The target is a nonstructural protein from Microviridae sp.

Target sequence: MLKFMYAIYDQATQAWLEPFCQDTDAAAERQFLNVISNVELMRNAPADFDLYVIGTFSTRDGTISAKETVQKVVNGLSLVQAHNQRIAHENAQVGDVSSVQSGSESRDTTL

Starting minibinder sequence: GVRIETFTEEARDDDGRRYLATVEFIRDEDDPDDDPLVMLILRSLDSDEPDLTVGQRLSDVRDGAALFLRGDALYARVDGREFRVLKNASLLQ

The predicted pose of the binder on its target:
């Protein structure tokens, strides 16, 4: 099975972190977000870090194929901001569901 | 080995901005039953914005991921926008 190979690029040091494999950009973004959250330098300056697709890895025979041109997937700050927006949206939806039943009952005295 | 099949079309966002859409289908030639990878690259033709990319499995297109089918065409949802990135996606069959 082919997998995408990803690596994080540090713009400030102009160096690559160790690569990792995932099936999708979505899965790689979750791993990137976890790394940002757990590494103090990245947590404090997420804009300095970019996630790239750098090639493919085969789980069938262990071969690696490099991309001719590496492709940026997402910037670390953009990823953190998108995650925070998604969490805020989910909390708003839960609040809306919880409050729907209480709004009209406090004043329903009609015949 | 790995075989990459590339298709390029012009795409537009909702504001009429033009992009060059490049779709790569990445296959293991030695395992024709393996689920291919698909990668989209959107390069703005009208601005200096960074390229937009989507990487996923080809099978996820049927489940309505970031790359999805509408009729015979391949579409993408990226950065809150929708693009038709391939007019004829018969290669996904």
């Amino acid at each position: 099975m082919l997998k995408f190979m990803y690596a994080i690029y540090d713009q400030a040091t102009q160096a690559w972190l160790e690569p990792f494999c995932q099936d999708t950009d979505a899965a790689a973004e979750r791993q990137f977000l976890n790394v940002i959250s757990n590494v103090e330098l990245m947590r404090n300056a997420p804009a300095d870090f970019d996630l790239y697709v750098i090639g493919t890895f085969s789980t069938r025979d262990g071969t690696i194929s490099a991309k001719e041109t590496v492709q940026k997937v997402v910037n670390g700050l953009s990823l953190v901001q998108a995650h925070n927006q998604r969490i805020a949206h989910e909390n708003a939806q839960v609040g809306d569901v919880s409050s729907v039943q209480s709004g009209s009952e406090s004043r329903d005295t009609t015949l | 080995g790995v075989r990459i099949e590339t298709f390029t079309e012009e795409a537009r966002d909702d504001d009429g901005r033009r992009y060059l859409a490049t779709v790569e289908f990445i296959r293991d030639e030695d395992d024709p039953d393996d689920d291919p990878l698909v990668m989209l690259i959107l390069r703005s033709l009208d601005s200096d914005e960074p390229d937009l990319t989507v990487g996923q499995r080809l099978s996820d297109v049927r489940d309505g991921a970031a790359l999805f089918l509408r009729g015979d065409a391949l579409y993408a949802r990226v950065d809150g926008r929708e693009f038709r990135v391939l007019k004829n996606a018969s290669l996904l069959q």

All structures and binding outcomes here are predictions, with no experimental measurements behind them.

## Mutant 1: Gly55 to Arg

With arginine in place of Gly55, on strand 4, the binder is predicted to lose affinity, and the starting design stays the baseline. Glycine hydrogen-bonds through its backbone to target Asp25. Arginine keeps the bond between the backbones and adds a salt bridge to Asp25, packing against target Phe4 and Val53, and a hydrogen bond to target Gln71. However, binder Met39 loses Phe4 and Val53, and binder Ile41 loses Gln71. The long side chain seems to make its contacts at its neighbours' expense.

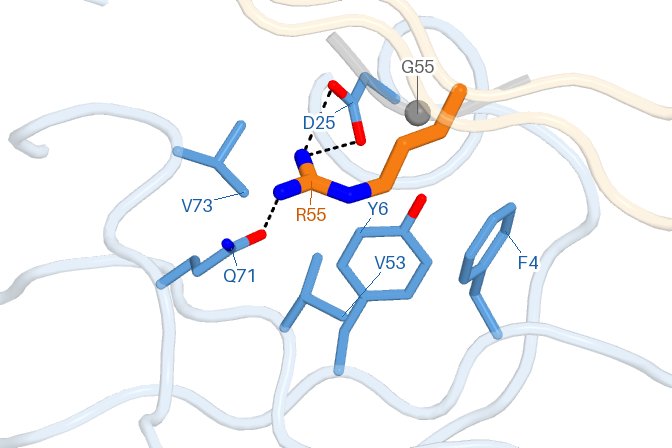
Arginine (orange) in place of binder Gly55 (gray), with target residues in blue, including Phe4, Asp25, Val53 and Gln71. These views use one predicted model apiece and draw its polar contacts as dashes; the text goes by what most predictions agree on, which may be fewer bonds.

## Mutant 2: Leu37 to Phe

With phenylalanine in place of Leu37, on binder strand 3, the complex is predicted to form far less readily, so leucine stays. Leucine rests against target Leu2, Lys3 and Phe4. Phenylalanine cannot be placed reliably in the model, leaving no new contacts to compare. Its rigid ring may simply be the wrong shape for this site.

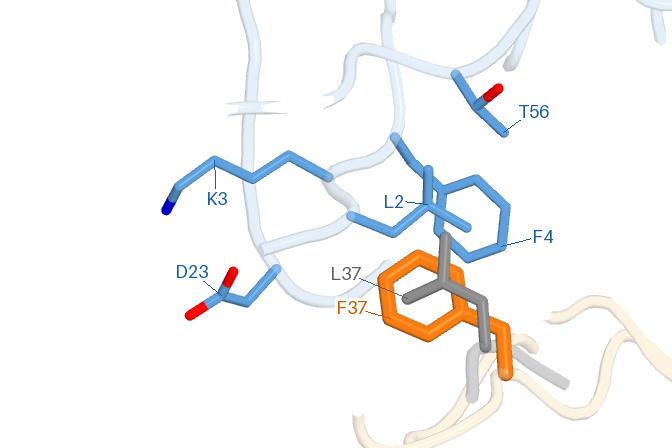
Phenylalanine in place of binder Leu37, with target Leu2, Lys3 and Phe4.

## Mutant 3: Asp30 to Gly

Against the baseline, the mutant with glycine in place of Asp30, in a binder loop, is expected to bind about equally well, and it is not carried forward. Aspartate forms a salt bridge with target Arg60, which glycine only grazes. That bridge appears dispensable, perhaps because binder Asp28 also pairs with Arg60.

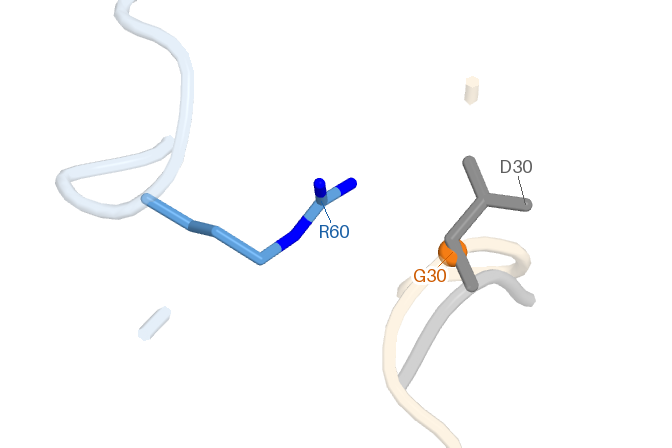
Glycine in place of binder Asp30, with target Arg60.

## Mutant 4: Asp28 to Leu

Leucine in place of Asp28, on strand 2, lowers the binder's predicted affinity and is set aside. Both side chains lie against target Leu2, but leucine cannot keep the salt bridge to target Arg60. Binder Asp31 picks up a bridge to Arg60, while binder Asp34 loses its hydrogen bond to the Leu2 backbone and binder Arg57 comes near the positive target Lys3. The replacement bridge apparently does not make up for these changes.

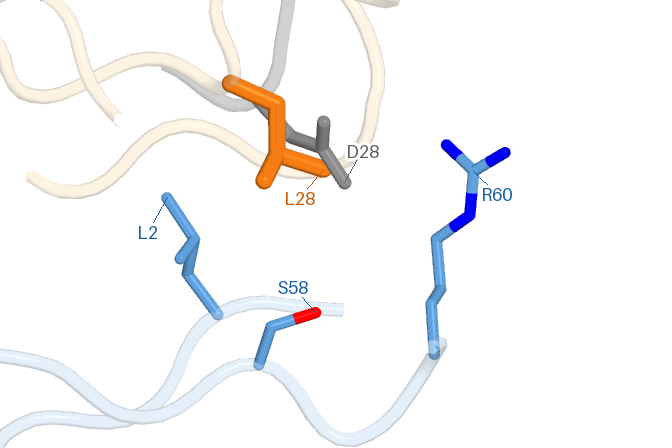
Leucine in place of binder Asp28, with target Leu2, Ser58 and Arg60.

## Mutant 5: Arg27 to Tyr

With tyrosine in place of Arg27, on binder strand 2, the modelled complex forms more readily, and this mutant becomes the baseline. Neither residue does more than brush target Leu2. Nearby, binder Asp31 settles against target Arg60, and binder Asp30 approaches the similarly charged target Asp61. These mixed changes do not clearly explain the gain.

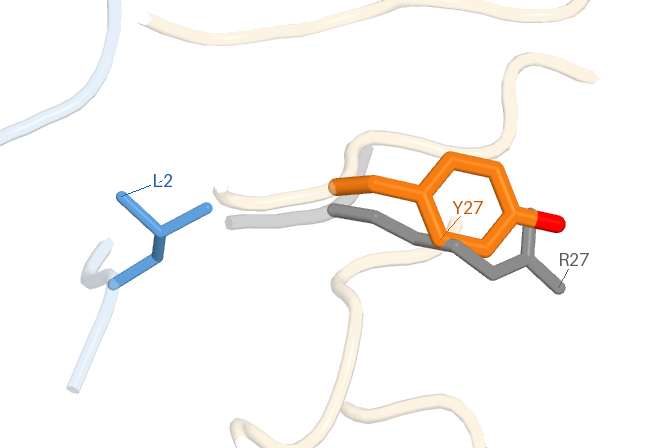
Tyrosine in place of binder Arg27, with target Leu2.

## Mutant 6: Arg57 to Trp

Tryptophan in place of Arg57, on binder strand 4, is predicted to give a much weaker binder than the baseline, which stands. Arginine lies against target Met1, hydrogen-bonds to the backbone of target Leu2 and forms a salt bridge with target Asp23. Tryptophan keeps the first two interactions and touches Asp23, but has no charge to offer it. Although binder Asp34 gains a hydrogen bond to the Met1 backbone and binder Leu37 reaches target Thr56, the lost ion pair and added bulk probably count for more.

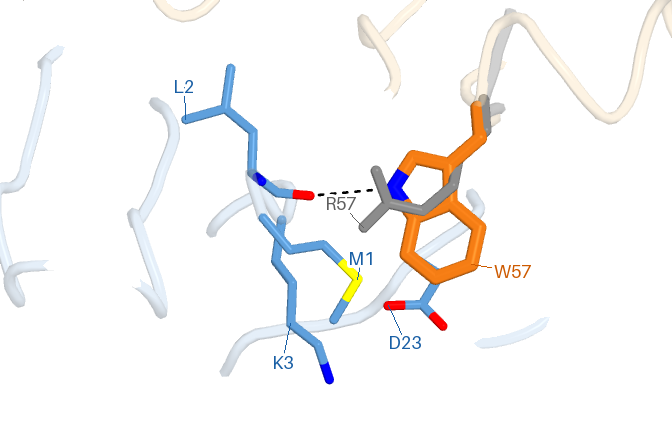
Tryptophan in place of binder Arg57, with target Met1, Leu2 and Asp23.

## Mutant 7: Leu37 to Phe, with Tyr27

Given phenylalanine in place of Leu37, the binder that now carries Tyr27 suffers a large loss of predicted affinity, and the baseline holds. Leucine contacts target Leu2, Lys3 and Phe4, whereas the position of the ring is again uncertain. Tyr27 does not rescue this substitution.

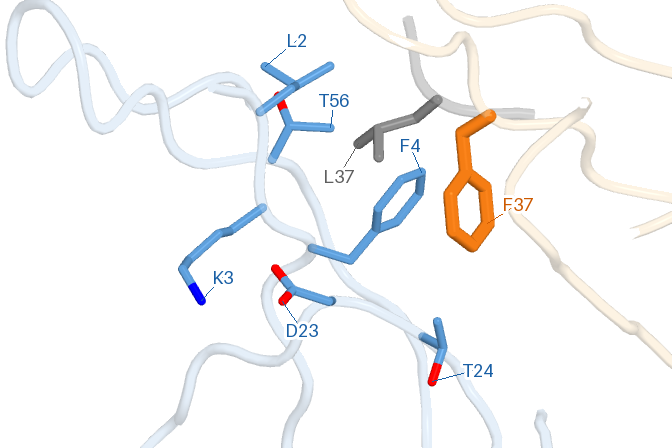
Phenylalanine in place of binder Leu37, with target Leu2, Lys3, Phe4 and Thr56.

## Mutant 8: Leu37 to Ile

With isoleucine in place of binder Leu37, the complex is expected to form much less readily, and leucine is retained. Isoleucine still meets target Leu2 and Phe4 but loses target Lys3. The two side chains are equal in size, but isoleucine branches closer to the backbone. Together with the phenylalanine results, this suggests that the site selects for shape as well as hydrophobicity.

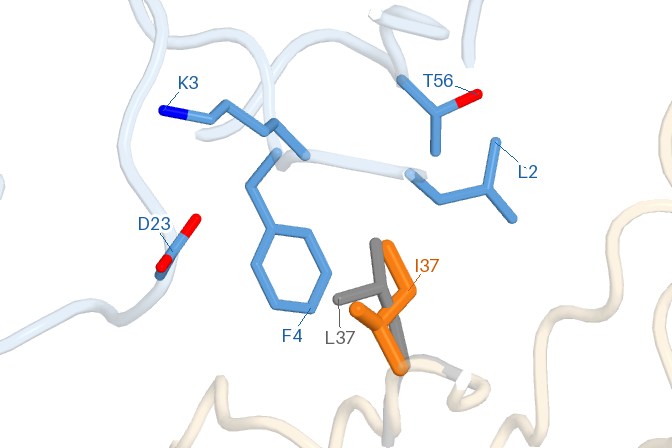
Isoleucine in place of binder Leu37, with target Leu2, Lys3 and Phe4.

## Mutant 9: Asp34 to Tyr

Compared with the baseline, the mutant with tyrosine in place of Asp34, in a binder loop, is predicted to be the weaker binder and is dropped. Aspartate sits against target Met1 and hydrogen-bonds to the backbone of target Leu2, while tyrosine makes no lasting contact. Binder Asp31 gains a hydrogen bond to the Met1 backbone, but binder Val2 leaves target Ser65, and binder Asp30 loses both its bridge to target Arg60 and its proximity to target Asp61. A short hydrogen-bond acceptor seems better suited to this end of the target chain.

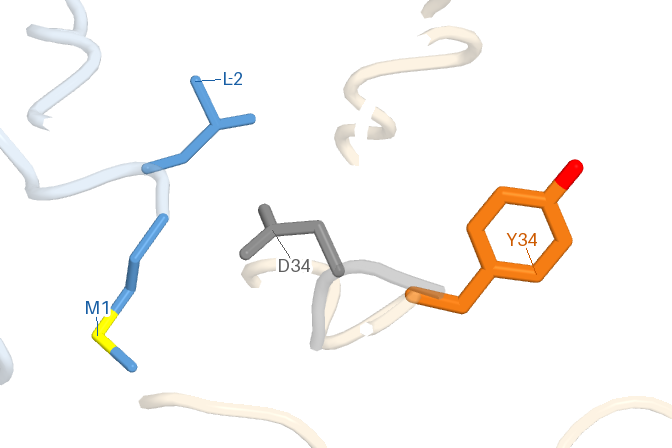
Tyrosine in place of binder Asp34, with target Met1 and Leu2.

## Mutant 10: Arg57 to Phe

With phenylalanine in place of Arg57, the binder's computed affinity falls sharply, so arginine stays. The ring lies against target Met1 and Asp23, but supplies neither the salt bridge to Asp23 nor the hydrogen bond to the backbone of target Leu2. As with tryptophan, aromatic packing appears to be a poor exchange for arginine's charged group.

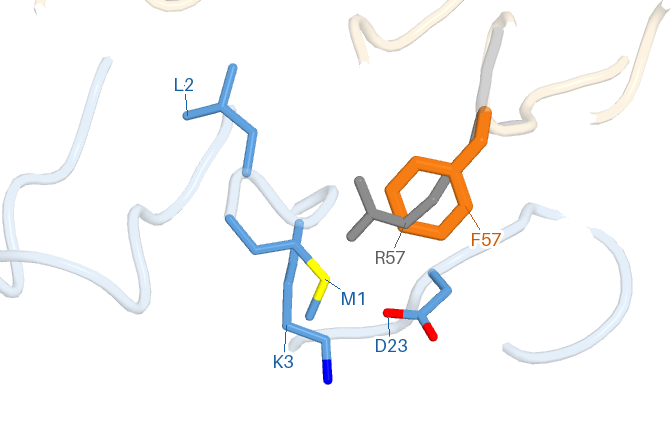
Phenylalanine in place of binder Arg57, with target Met1, Leu2 and Asp23.

## Mutant 11: Val54 to Ala

With alanine in place of Val54, on binder strand 4, the complex is predicted to form about as readily, and the baseline is unchanged. Both residues have only marginal contact with target Asp25, so trimming this side chain probably removes little from the interface.

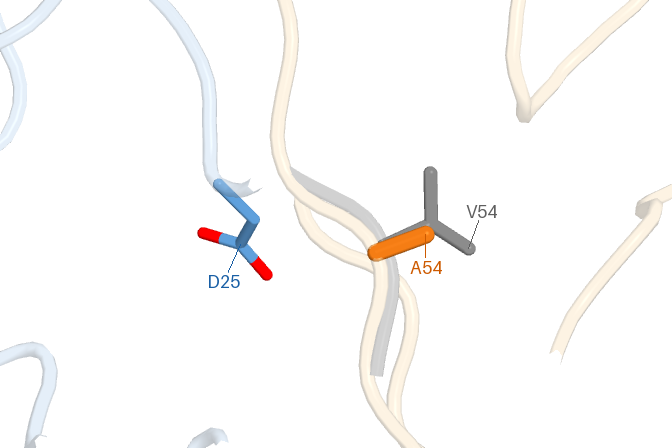
Alanine in place of binder Val54, with target Asp25.

## Mutant 12: Met39 to Arg

Arginine in place of Met39, on binder strand 3, is expected to give a stronger binder than the baseline, and is carried forward. Methionine contacts target Phe4, Val53 and Gln71. Arginine preserves the packing against Phe4 and Val53, hydrogen-bonds to Gln71 and adds a salt bridge to target Asp25. Its hydrocarbon stem can stand in for methionine while its tip finds polar partners. That seems to outweigh its closeness to the positive target Lys67 and the lost contact between binder Ile26 and target Thr56.

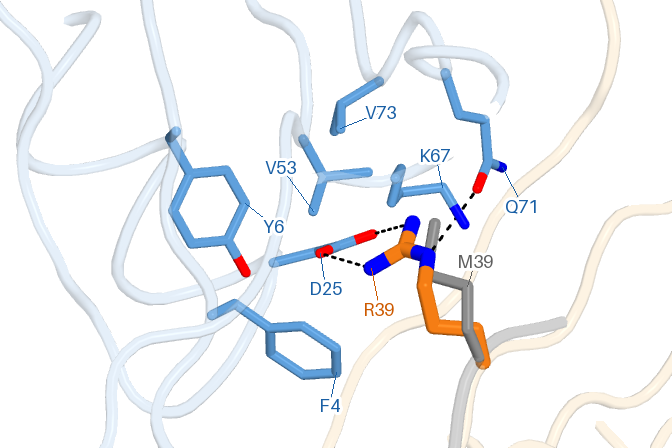
Arginine in place of binder Met39, with target Phe4, Asp25, Val53, Lys67 and Gln71.

## Mutant 13: Arg39 to Pro

With proline in place of Arg39, the binder is predicted to lose a great deal of affinity, so arginine remains. Of arginine's target partners, proline retains only Phe4. Binder Val2 also loses target Leu2 and Ser65, and binder Glu24 loses its salt bridge to target Lys67. New contacts from binder Asp31 to target Met1 and binder Leu37 to target Thr56 do not compensate. Proline lacks a backbone amide hydrogen and may distort the strand, which would account for such widespread changes.

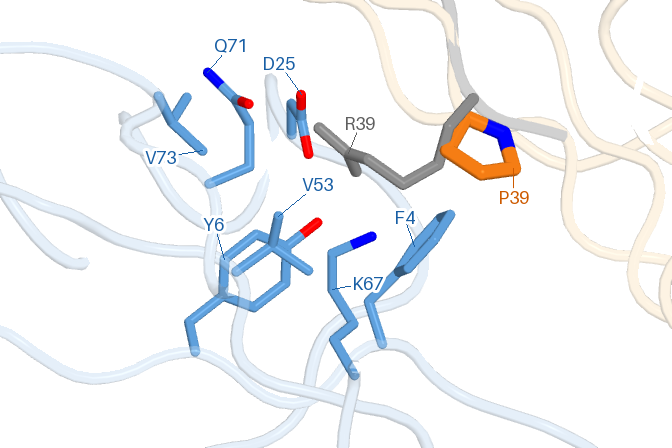
Proline in place of binder Arg39, with target Phe4, Asp25, Val53 and Gln71.

## Mutant 14: Arg57 to Glu

With glutamate in place of binder Arg57, the modelled complex forms less readily, and the substitution is discarded. The contacts with target Met1 and Leu2 disappear, and the salt bridge to target Asp23 gives way to two neighbouring negative charges. All three replacements tried here remove that bridge, which points to a need for positive charge. The contacts do not explain why glutamate costs less against its baseline than the aromatics do against theirs.

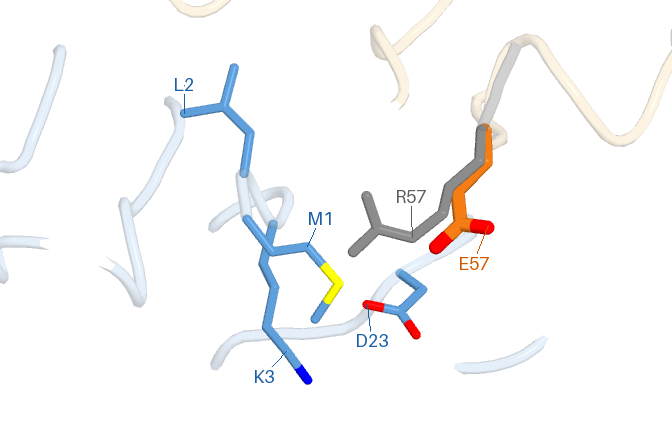
Glutamate in place of binder Arg57, with target Met1, Leu2 and Asp23.

## Mutant 15: Gln56 to Met

The mutant with methionine in place of Gln56, on binder strand 4, is predicted to be the stronger binder and becomes the baseline. Glutamine only skims target Phe4, Asp23 and Thr24, whereas methionine settles against Thr24. Along the same strand, binder Thr53 gains contact with target Val73, and binder Arg57 adds packing against Asp23. The flexible, nonpolar side chain may help the strand sit more snugly on the target.

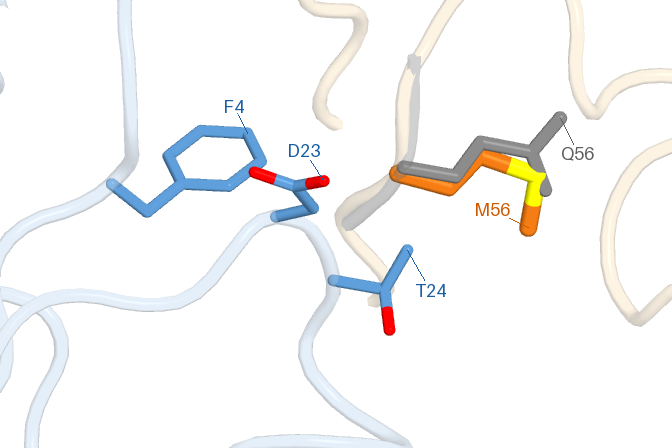
Methionine in place of binder Gln56, with target Phe4, Asp23 and Thr24.

## Mutant 16: Leu52 to Ile

With isoleucine in place of Leu52, on strand 4, the binder loses predicted affinity, and the baseline is kept. Neither residue has a persistent contact with the target, but the adjacent binder Thr53 loses its packing against target Gln71. The effect is probably indirect, perhaps through a shift in the strand.

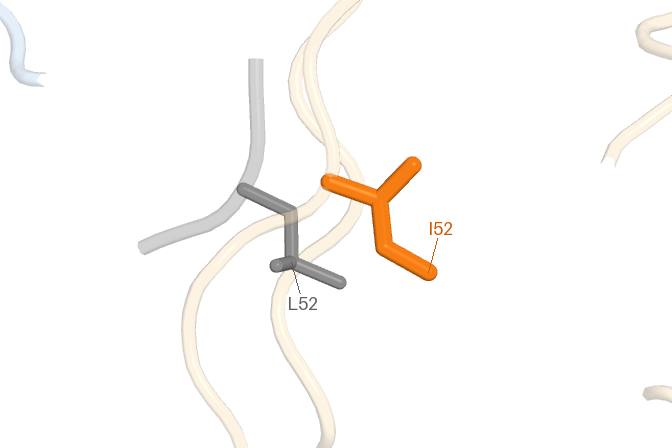
Isoleucine in place of binder Leu52, with no target residue near enough to be shown.

## What the predictions favor

The best design overall carries tyrosine in place of Arg27, arginine in place of Met39 and methionine in place of Gln56. It is predicted to bind far better than the starting design, and its interface is modelled with confidence.

Final sequence: GVRIETFTEEARDDDGRRYLATVEFIYDEDDPDDDPLVRLILRSLDSDEPDLTVGMRLSDVRDGAALFLRGDALYARVDGREFRVLKNASLLQ

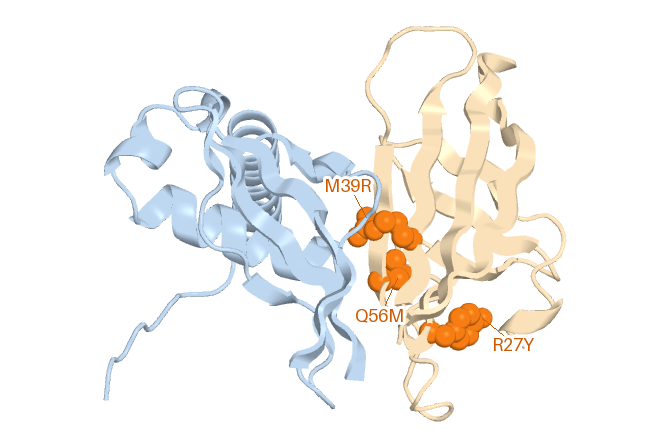
The final complex, with the target in pale blue, the binder in pale orange and the substituted side chains Tyr27, Arg39 and Met56 as orange spheres.

The predictions favor a binder that covers the target's Met1 to Phe4 stretch and pairs with the charges around it. On binder strand 3, this means leucine at 37, fitted against target Leu2, Lys3 and Phe4, and arginine at 39, which combines packing against target Phe4 and Val53 with a salt bridge to target Asp25. On binder strand 4, it means glycine at 55, bonding through its backbone to Asp25, methionine at 56 against target Thr24, and arginine at 57 for target Asp23.

Aspartates are favored at binder position 28, opposite target Arg60, and at 34, beside the backbone of target Leu2. Tyrosine is preferred to arginine at binder position 27, though the reason is unclear. Binder Asp30 and Val54 can each be shortened with little predicted effect.

In the binder, the predictions argue against phenylalanine or isoleucine at 37, proline at 39, and aromatic or acidic residues at 57. They also disfavor leucine at 28, tyrosine at 34, isoleucine at 52 and arginine at 55. Arginine reaches target Asp25 from either 39 or 55, yet improves predicted binding only from 39, so a new contact has to be weighed against the contacts it displaces.